Student: The target is BrxF, a P-loop-containing protein of the BREX-3 system in Methylophaga sp., and the binder is a nanobody.

Target sequence: MSVLISQPKNIKKELIKSLESGSLRASNLILLAVKETEYQLLATQDNSNNIINLSKDIAGKLLGMSNKERKDNVPKLLASLVEECEGICWLNRIALLFEESLEIDPLKLLKKAARKKPLVVFWSGDIDAFSLSYSKPGRPDYKSYNLSELQDVQVITTYIQGVNE

Starting nanobody: EVQLAESGGGLVEPGGSLRLSCAASGRTSSIFSMGWGRQAPGKQRELVATIKSSGSTNYVDSVKGRFTISRDNAKNTVYLQMNSLKPEDTAVYYCNAIVRRNNYFRYISWGQGTQVTVSS

This is the structural model for those sequences.
Amino acid sequence: MSVLISQPKNIKKELIKSLESGSLRASNLILLAVKETEYQLLATQDNSNNIINLSKDIAGKLLGMSNKERKDNVPKLLASLVEECEGICWLNRIALLFEESLEIDPLKLLKKAARKKPLVVFWSGDIDAFSLSYSKPGRPDYKSYNLSELQDVQVITTYIQGVNE
Amino acid sequence: EVQLAESGGGLVEPGGSLRLSCAASGRTSSIFSMGWGRQAPGKQRELVATIKSSGSTNYVDSVKGRFTISRDNAKNTVYLQMNSLKPEDTAVYYCNAIVRRNNYFRYISWGQGTQVTVSS
């Protein structure tokens, strides 16, 4: 289990260290709970061709699919996009994965997609000292993960709700 | 490394009180903040209260006025005084500490949890 709280100026250093050690895990998944501008800077400095906007990049392929077809194909489409990356794969706009109609666990899917290649994901949801969450309780797209129980995932964050000033 | 051990949980009637303790051991001088969270059956784990080394505290709205977090620096222990307990406070309560590793990085350590049951 690994949750690192970093100052913005040190994110790149910690990311590189985490990527170098990732081969020792079953999954090379890194979640960046940082400002979007910080994520974008890191991704474009590395390789702009390996940036995946998930919602945008698969929208056309989902046209006309039923919910069942989307459930079967979204994981395959994500895996295909990750396969095409040359080196580190940078993923954002993952809201689609949290849609109730897909009936998938977004974190399990992301870990699976990161098994063969490093996958760095911009996390636009919330983080506090106990949980990583998307959306709000009671909403159909809500998901929450206990930080203490995460396996094969590195979380790097610049903030912790309820602790930061 | 910092290790955390919770105690003080138990069964209490609605309106009653309990005091939870979280004893920290190891590299305790590096602790930046400590806090409490809880997880009710079938629900997500949620933050309850935090206390920084400066003494500054924060609470989730549902416990304000009923719960008080405090610390004893000599014992490296934080407490959660829980008054006016309600059945919806029933949960496993977990301690956490945010720990400075060096000048650049912090990490989070969690305890194993202690059960609080509020039942009529």
């Amino acid at each position: 289990m690994s949750v690192l709280i970093s100052q913005p100026k040190n994110i790149k250093k910690e990311l590189i260290k985490s990527l170098e050690s990732g081969s020792l895990r079953a999954s090379n998944l890194i979640l960046l709970a940082v400002k979007e501008t910080e994520y974008q800077l890191l991704a474009t400095q590395d390789n702009s061709n390996n940036i995946i906007n998930l919602s945008k990049d698969i929208a056309g392929k989902l046209l006309g699919m039923s919910n069942k077809e989307r459930k079967d194909n979204v994981p395959k489409l994500l895996a295909s996009l990750v396969e095409e990356c040359e080196g580190i794969c940078w993923l954002n706009r993952i809201a689609l994965l949290f849609e109730e109609s897909l009936e998938i666990d977004p974190l399990k899917l992301l870990k699976k997609a990161a098994r063969k290649k490093p996958l760095v994901v911009f996390w636009s949801g919330d983080i506090d000292a106990f949980s990583l969450s998307y959306s709000k309780p009671g909403r159909p797209d809500y998901k929450s993960y206990n930080l203490s129980e995460l396996q094969d995932v590195q979380v790097i964050t610049t903030y912790i709700q309820g602790v930061n000033e | 490394e910092v290790q955390l051990a919770e105690s003080g949980g138990g069964l209490v009637e609605p309106g009653g009180s309990l005091r939870l303790s979280c004893a920290a051991s190891g590299r305790t001088s590096s602790i930046f903040s400590m806090g409490w969270g809880r997880q009710a059956p079938g629900k997500q784990r949620e933050l309850v209260a935090t206390i920084k080394s400066s003494g500054s505290t924060n609470y989730v709205d549902s416990v304000k006025g009923r719960f008080t977090i405090s610390r004893d620096n000599a014992k490296n222990t934080v407490y959660l005084q829980m008054n006016s307990l309600k059945p919806e406070d029933t949960a496993v309560y977990y301690c956490n500490a945010i720990v400075r590793r060096n000048n650049y990085f912090r990490y989070i350590s969690w305890g194993q949890g202690t059960q609080v049951t509020v039942s009529s």

How do they sit together?

Tutor: All structures and binding effects here are computed, with no experimental test behind them. Numbering is sequential along each chain, not by an antibody scheme. The binder's CDR3 runs along the target's N-terminal strand, with R106 pairing backbones with target I5, and Y104 and F105 reaching the helix at N10 and E14. CDR1 and CDR2 meet the target's tail at G162 and V163. Framework residues surround target F130, and binder R45 forms a salt bridge with target E149.

Student: What happens in the first trial, S33V/K52A?

Tutor: It scores far below the starting design. Binder K52 in CDR2 hydrogen-bonds to the backbone of target V163, which S33 in CDR1 only grazes. Alanine cannot supply that bond and valine adds bulk nearby, so either could be responsible. The variant has no reliable placement on the target, leaving no new contacts to inspect.

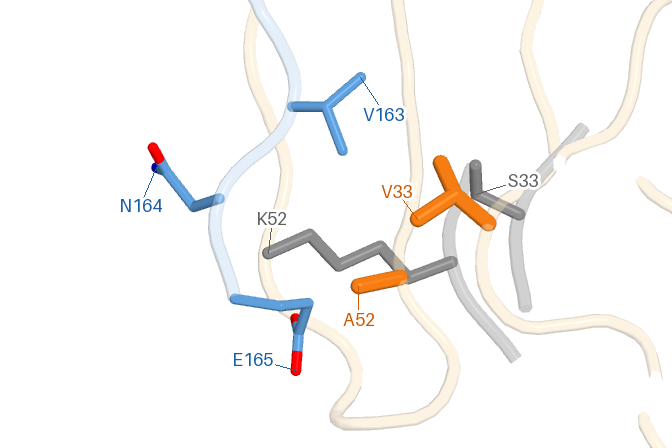
S33V/K52A near target V163, N164 and E165, with old side chains gray, new ones orange and target residues blue. Here and below, any dashes link polar atoms that lie close in one sampled model; some don't hold up in repeat predictions, and the text doesn't count them.

Student: And N103T/R106W, in CDR3?

Tutor: Predicted binding is greatly reduced, and the pose becomes uncertain. Binder N103 had no consistent contact, while R106 lay against target I5. Backbone pairing does not itself require arginine, but a bulky tryptophan might disturb it. The two mutations cannot be separated here.

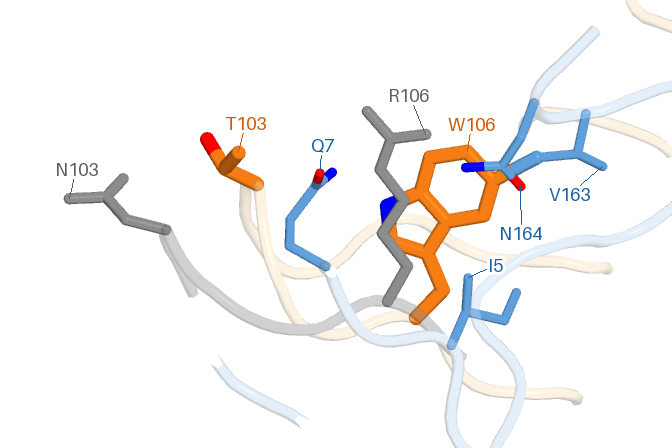
N103T/R106W with target I5, Q7, V163 and N164.

Student: What about I98T alone?

Tutor: The modelled interface deteriorates sharply, with no dependable pose left. Binder I98 in CDR3 touches both I5 and V163, linking the target's two ends. Threonine is smaller and more polar, and probably fills that hydrophobic spot poorly.

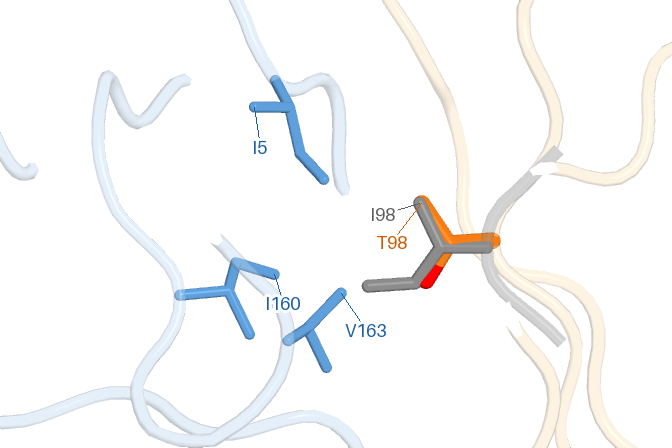
I98T beside target I5, I160 and V163.

Student: How does T50Q/N58A fare?

Tutor: Predicted binding is improved, making this the best design so far. Both original CDR2 residues hydrogen-bonded to the backbone of target G162. Now Q50 rests on V163 and A58 on G162. Binder L47 also gains target D128 and I108 gains A129, while Q44 loses Y142. Close packing may suit this tail better than the old hydrogen bonds, though neither mutation can take the credit alone.

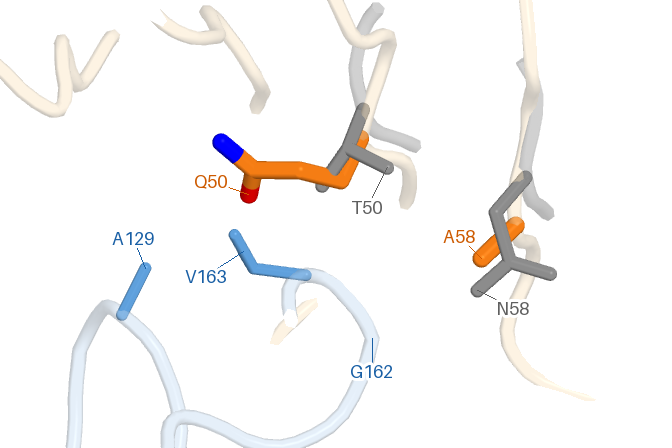
T50Q/N58A with target A129, G162 and V163.

Student: Building on that, what does K52V/I108M do?

Tutor: The modelled interaction gets much weaker, and the binder finds no clear position. Valine cannot make the hydrogen bond from binder K52 to target V163. Flexible methionine may also fit less snugly than CDR3's branched I108 against target V3, I5 and A129.

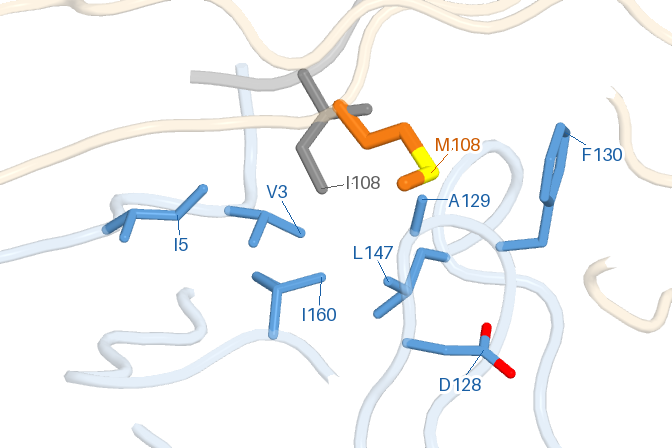
I108M, overlaid on the earlier design's pose, among target V3, I5, D128, A129, F130, L147 and I160.

Student: Suppose asparagine returns, with A58N?

Tutor: That scores far below the best design so far, without a trustworthy pose. Binder A58 sat against target G162. Asparagine was accommodated alongside T50, so the trouble seems to be its pairing with Q50, perhaps through crowding. With glutamine at 50, the alanine matters.

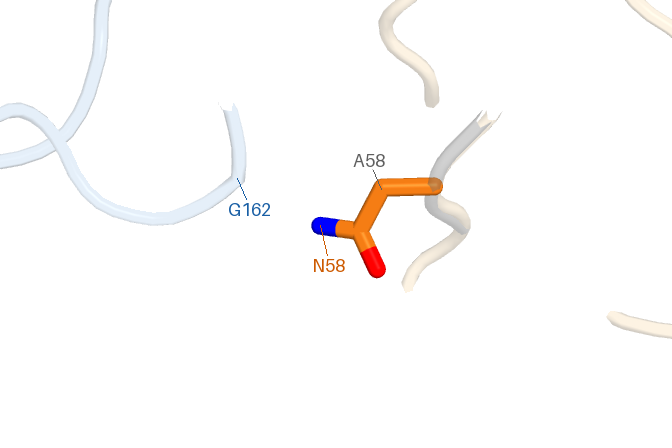
A58N, overlaid on the earlier design's pose, beside target G162.

Student: What comes of Y104N?

Tutor: Predicted binding is heavily reduced, and the placement is no longer clear. Binder Y104 only brushed target I5, S6, Q7 and N10. Such light contacts do not explain the drop, although the ring may help shape CDR3.

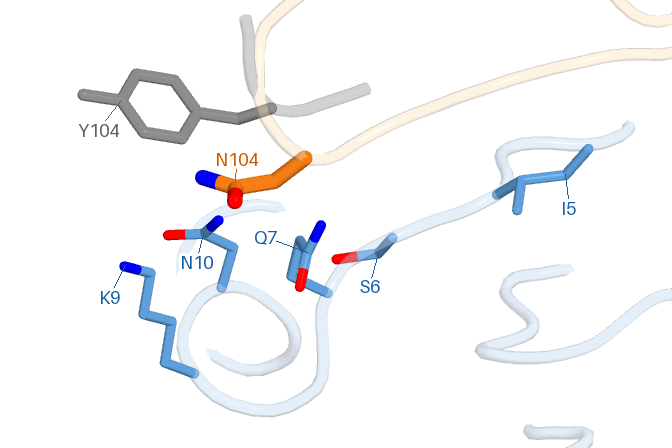
Y104N, overlaid on the earlier design's pose, near target I5, S6, Q7, K9 and N10.

Student: And A58P/Y107M?

Tutor: The modelled interface deteriorates severely, and no convincing pose emerges. Proline could distort the binder's backbone where A58 met target G162. Methionine removes a CDR3 ring that only skimmed target V3. Either change could contribute.

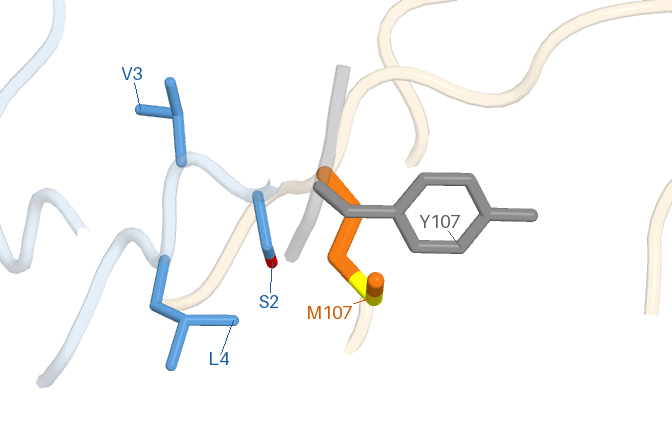
Y107M near target S2, V3 and L4.

Student: How about K52L/R106F?

Tutor: It scores far below the best design so far and lacks a settled pose. Both of the binder's long, charged side chains turn hydrophobic, removing K52's hydrogen bond to target V163 and putting a ring where R106 met I5. Neither position has been changed alone, so their individual importance remains an inference.

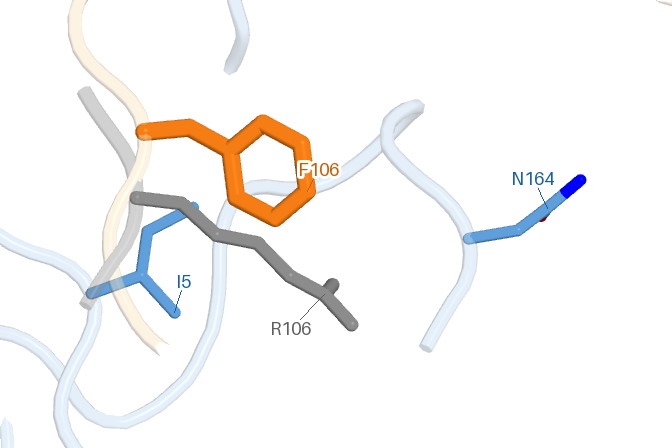
R106F with target I5 and N164.

Student: What does a larger residue do in I98F?

Tutor: The modelled interaction becomes far weaker, with the binder's position unresolved. Phenylalanine keeps the hydrophobic character that I98 offered target I5 and V163. Since the smaller threonine also fared badly, this spot seems to select for shape as well as chemistry.

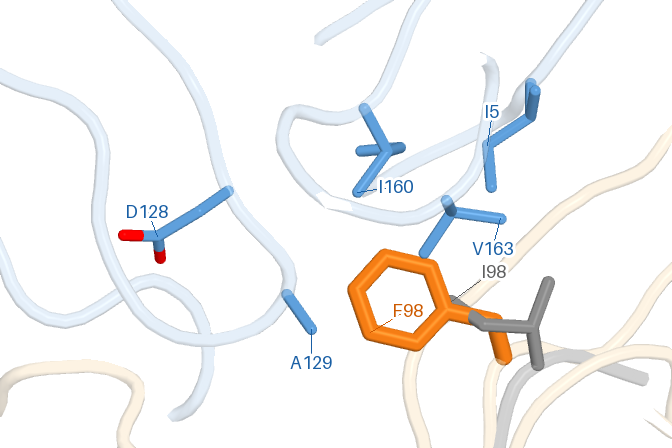
I98F, overlaid on the earlier design's pose, among target I5, D128, A129, I160 and V163.

Student: What about S33N?

Tutor: Predicted binding is much reduced, and the pose is undetermined. Binder S33 hardly reached target V163, so lost contact is a poor explanation. There may be little room here, which would also fit the earlier valine variant.

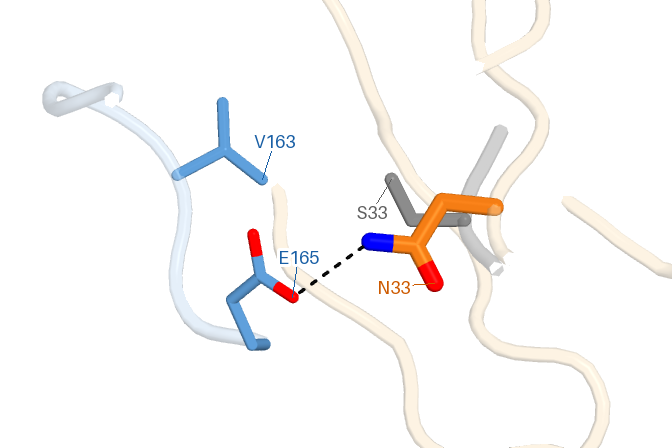
S33N near target V163 and E165.

Student: And I98M/Y104R together?

Tutor: The modelled interface deteriorates steeply, leaving no credible placement. Methionine replaces the branched side chain against target I5 and V163, and arginine puts a charge where the tyrosine brushed the stretch from I5 to N10. Both binder positions were sensitive individually, so neither mutation can be singled out.

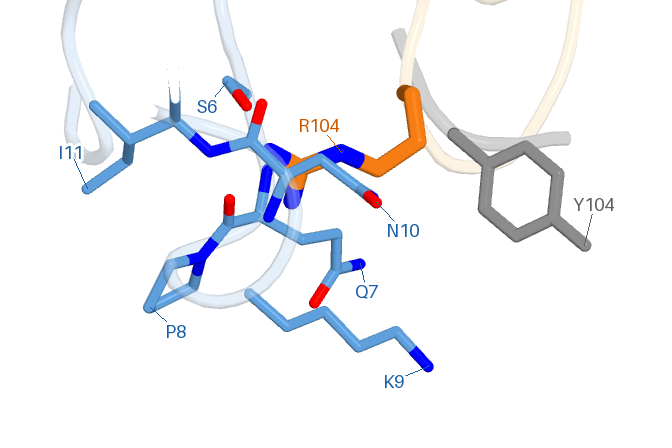
Y104R, overlaid on the earlier design's pose, near target S6, Q7, P8, K9, N10 and I11.

Student: Where does F32W/Q50N land?

Tutor: It scores far below the best design so far, again with an uncertain pose. Binder F32 in CDR1 and Q50 both leaned on target V163. Enlarging one and shortening the other may spoil the fit around that valine.

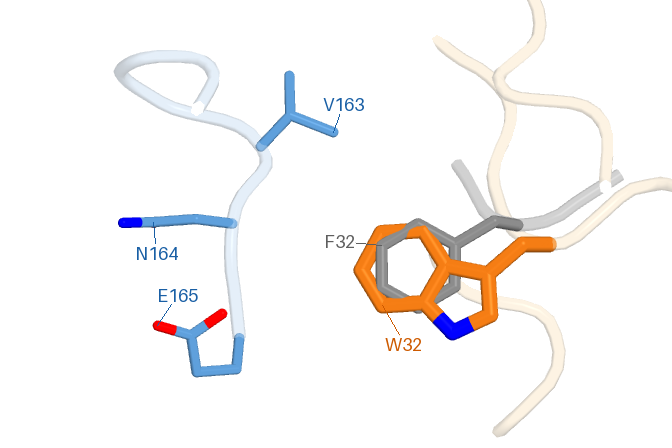
F32W beside target V163, N164 and E165.

Student: What is the effect of R101F?

Tutor: The modelled interaction gets considerably weaker, and no firm pose remains. Binder R101 in CDR3 had no persistent target contact, so the contacts do not account for this. Losing its charge or exposing a hydrophobic ring might unsettle the loop.

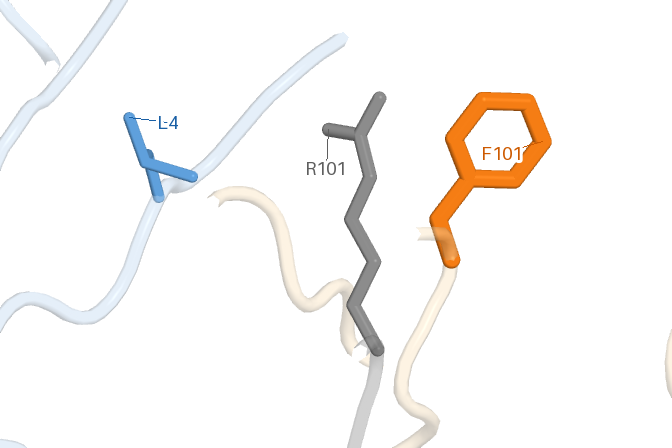
R101F near target L4.

Student: How does I31S/F105W turn out?

Tutor: Predicted binding is strongly reduced, with no reliable arrangement of the pair. Binder I31 in CDR1 made no regular contact, while F105 lay against target E14. A larger ring may sit badly beside that charged residue, but an indirect effect of I31S is also possible.

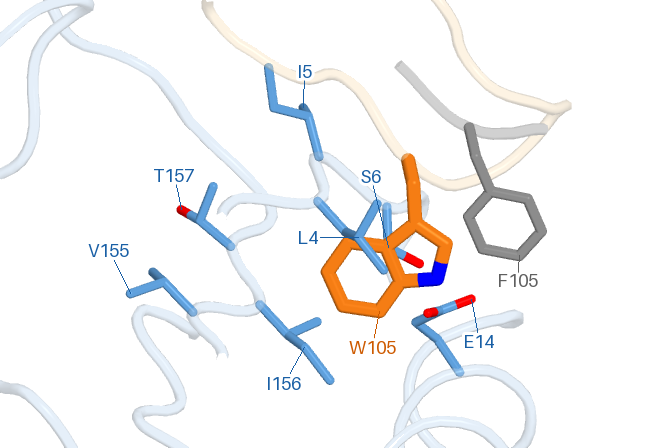
F105W, overlaid on the earlier design's pose, among target L4, I5, S6, E14, V155, I156 and T157.

Student: And F105T?

Tutor: The modelled interface improves greatly, and this becomes the best design so far. Where phenylalanine simply pressed on target E14, threonine touches L4 and E14 and hydrogen-bonds to N10 and E14. A small side chain with a hydroxyl plausibly suits this polar helix, and may let CDR3 settle closer. Binder R101 now contacts target L4 and forms a salt bridge with E14, and Y104 pairs backbones with Q7, although A58 loses its contact with G162.

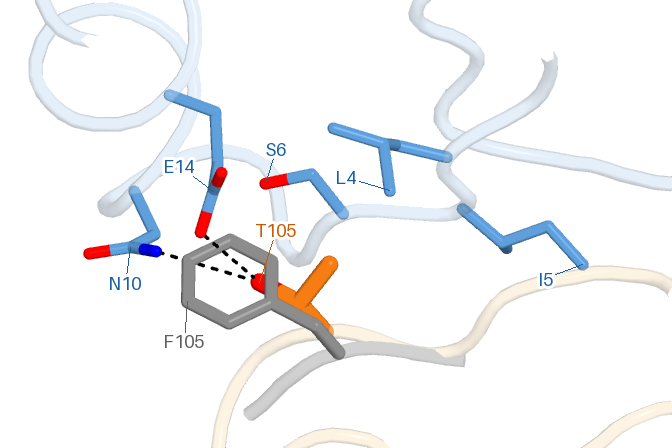
F105T with target L4, I5, S6, N10 and E14.

Student: With that threonine kept, what does N96S do?

Tutor: Predicted binding is improved, and the mutation is carried forward. Binder position 96, at the base of CDR3, touches target F130 both before and after. The contacts therefore do not explain the gain, though the smaller serine may give the ring more room.

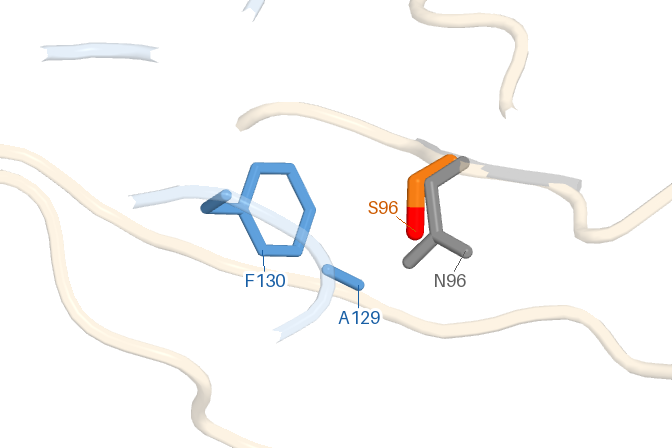
N96S beside target A129 and F130.

Student: Which design comes out best overall?

Tutor: The one carrying T50Q/N58A/N96S/F105T. It scores far above the start, and its interface is predicted with confidence.

Final nanobody: EVQLAESGGGLVEPGGSLRLSCAASGRTSSIFSMGWGRQAPGKQRELVAQIKSSGSTAYVDSVKGRFTISRDNAKNTVYLQMNSLKPEDTAVYYCSAIVRRNNYTRYISWGQGTQVTVSS

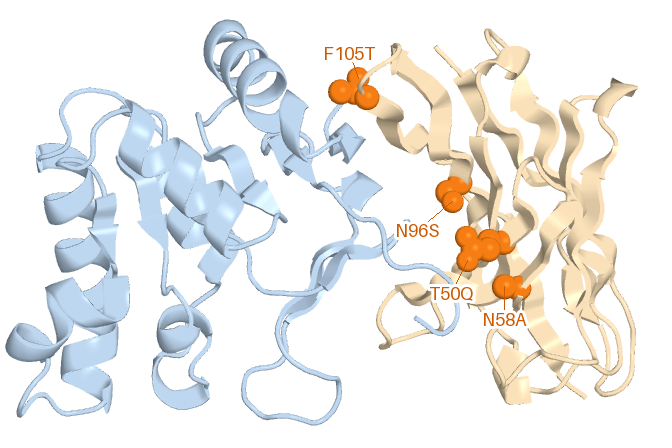
The final complex, with the target pale blue, the binder pale orange and side chains that differ from the start as orange spheres.

Student: So what does this target want from a binder?

Tutor: The predictions favor a CDR3 that pairs with the target's N-terminal strand through R106, with branched hydrophobic I98 and I108 against target I5, and the ring of Y104 retained. Near target E14, they favor small, polar T105 and positively charged R101. That salt bridge persists in the final model, whereas the threonine's hydrogen bonds do not, so those are less certain.

At the target's G162 and V163, they favor glutamine at binder position 50 paired with alanine at 58. Target F130 is enclosed by binder R45, L47, Y94, W110 and a small serine at 96. Binder Q39 and R45 add polar links to target N146, S148 and E149, though these framework positions were never varied.

The predictions argue against threonine or phenylalanine at 98, asparagine at 33 or 104, asparagine at 58 alongside Q50, and phenylalanine at 101 or 105. Replacing K52 or R106 also looks risky, although that evidence comes only from paired mutations.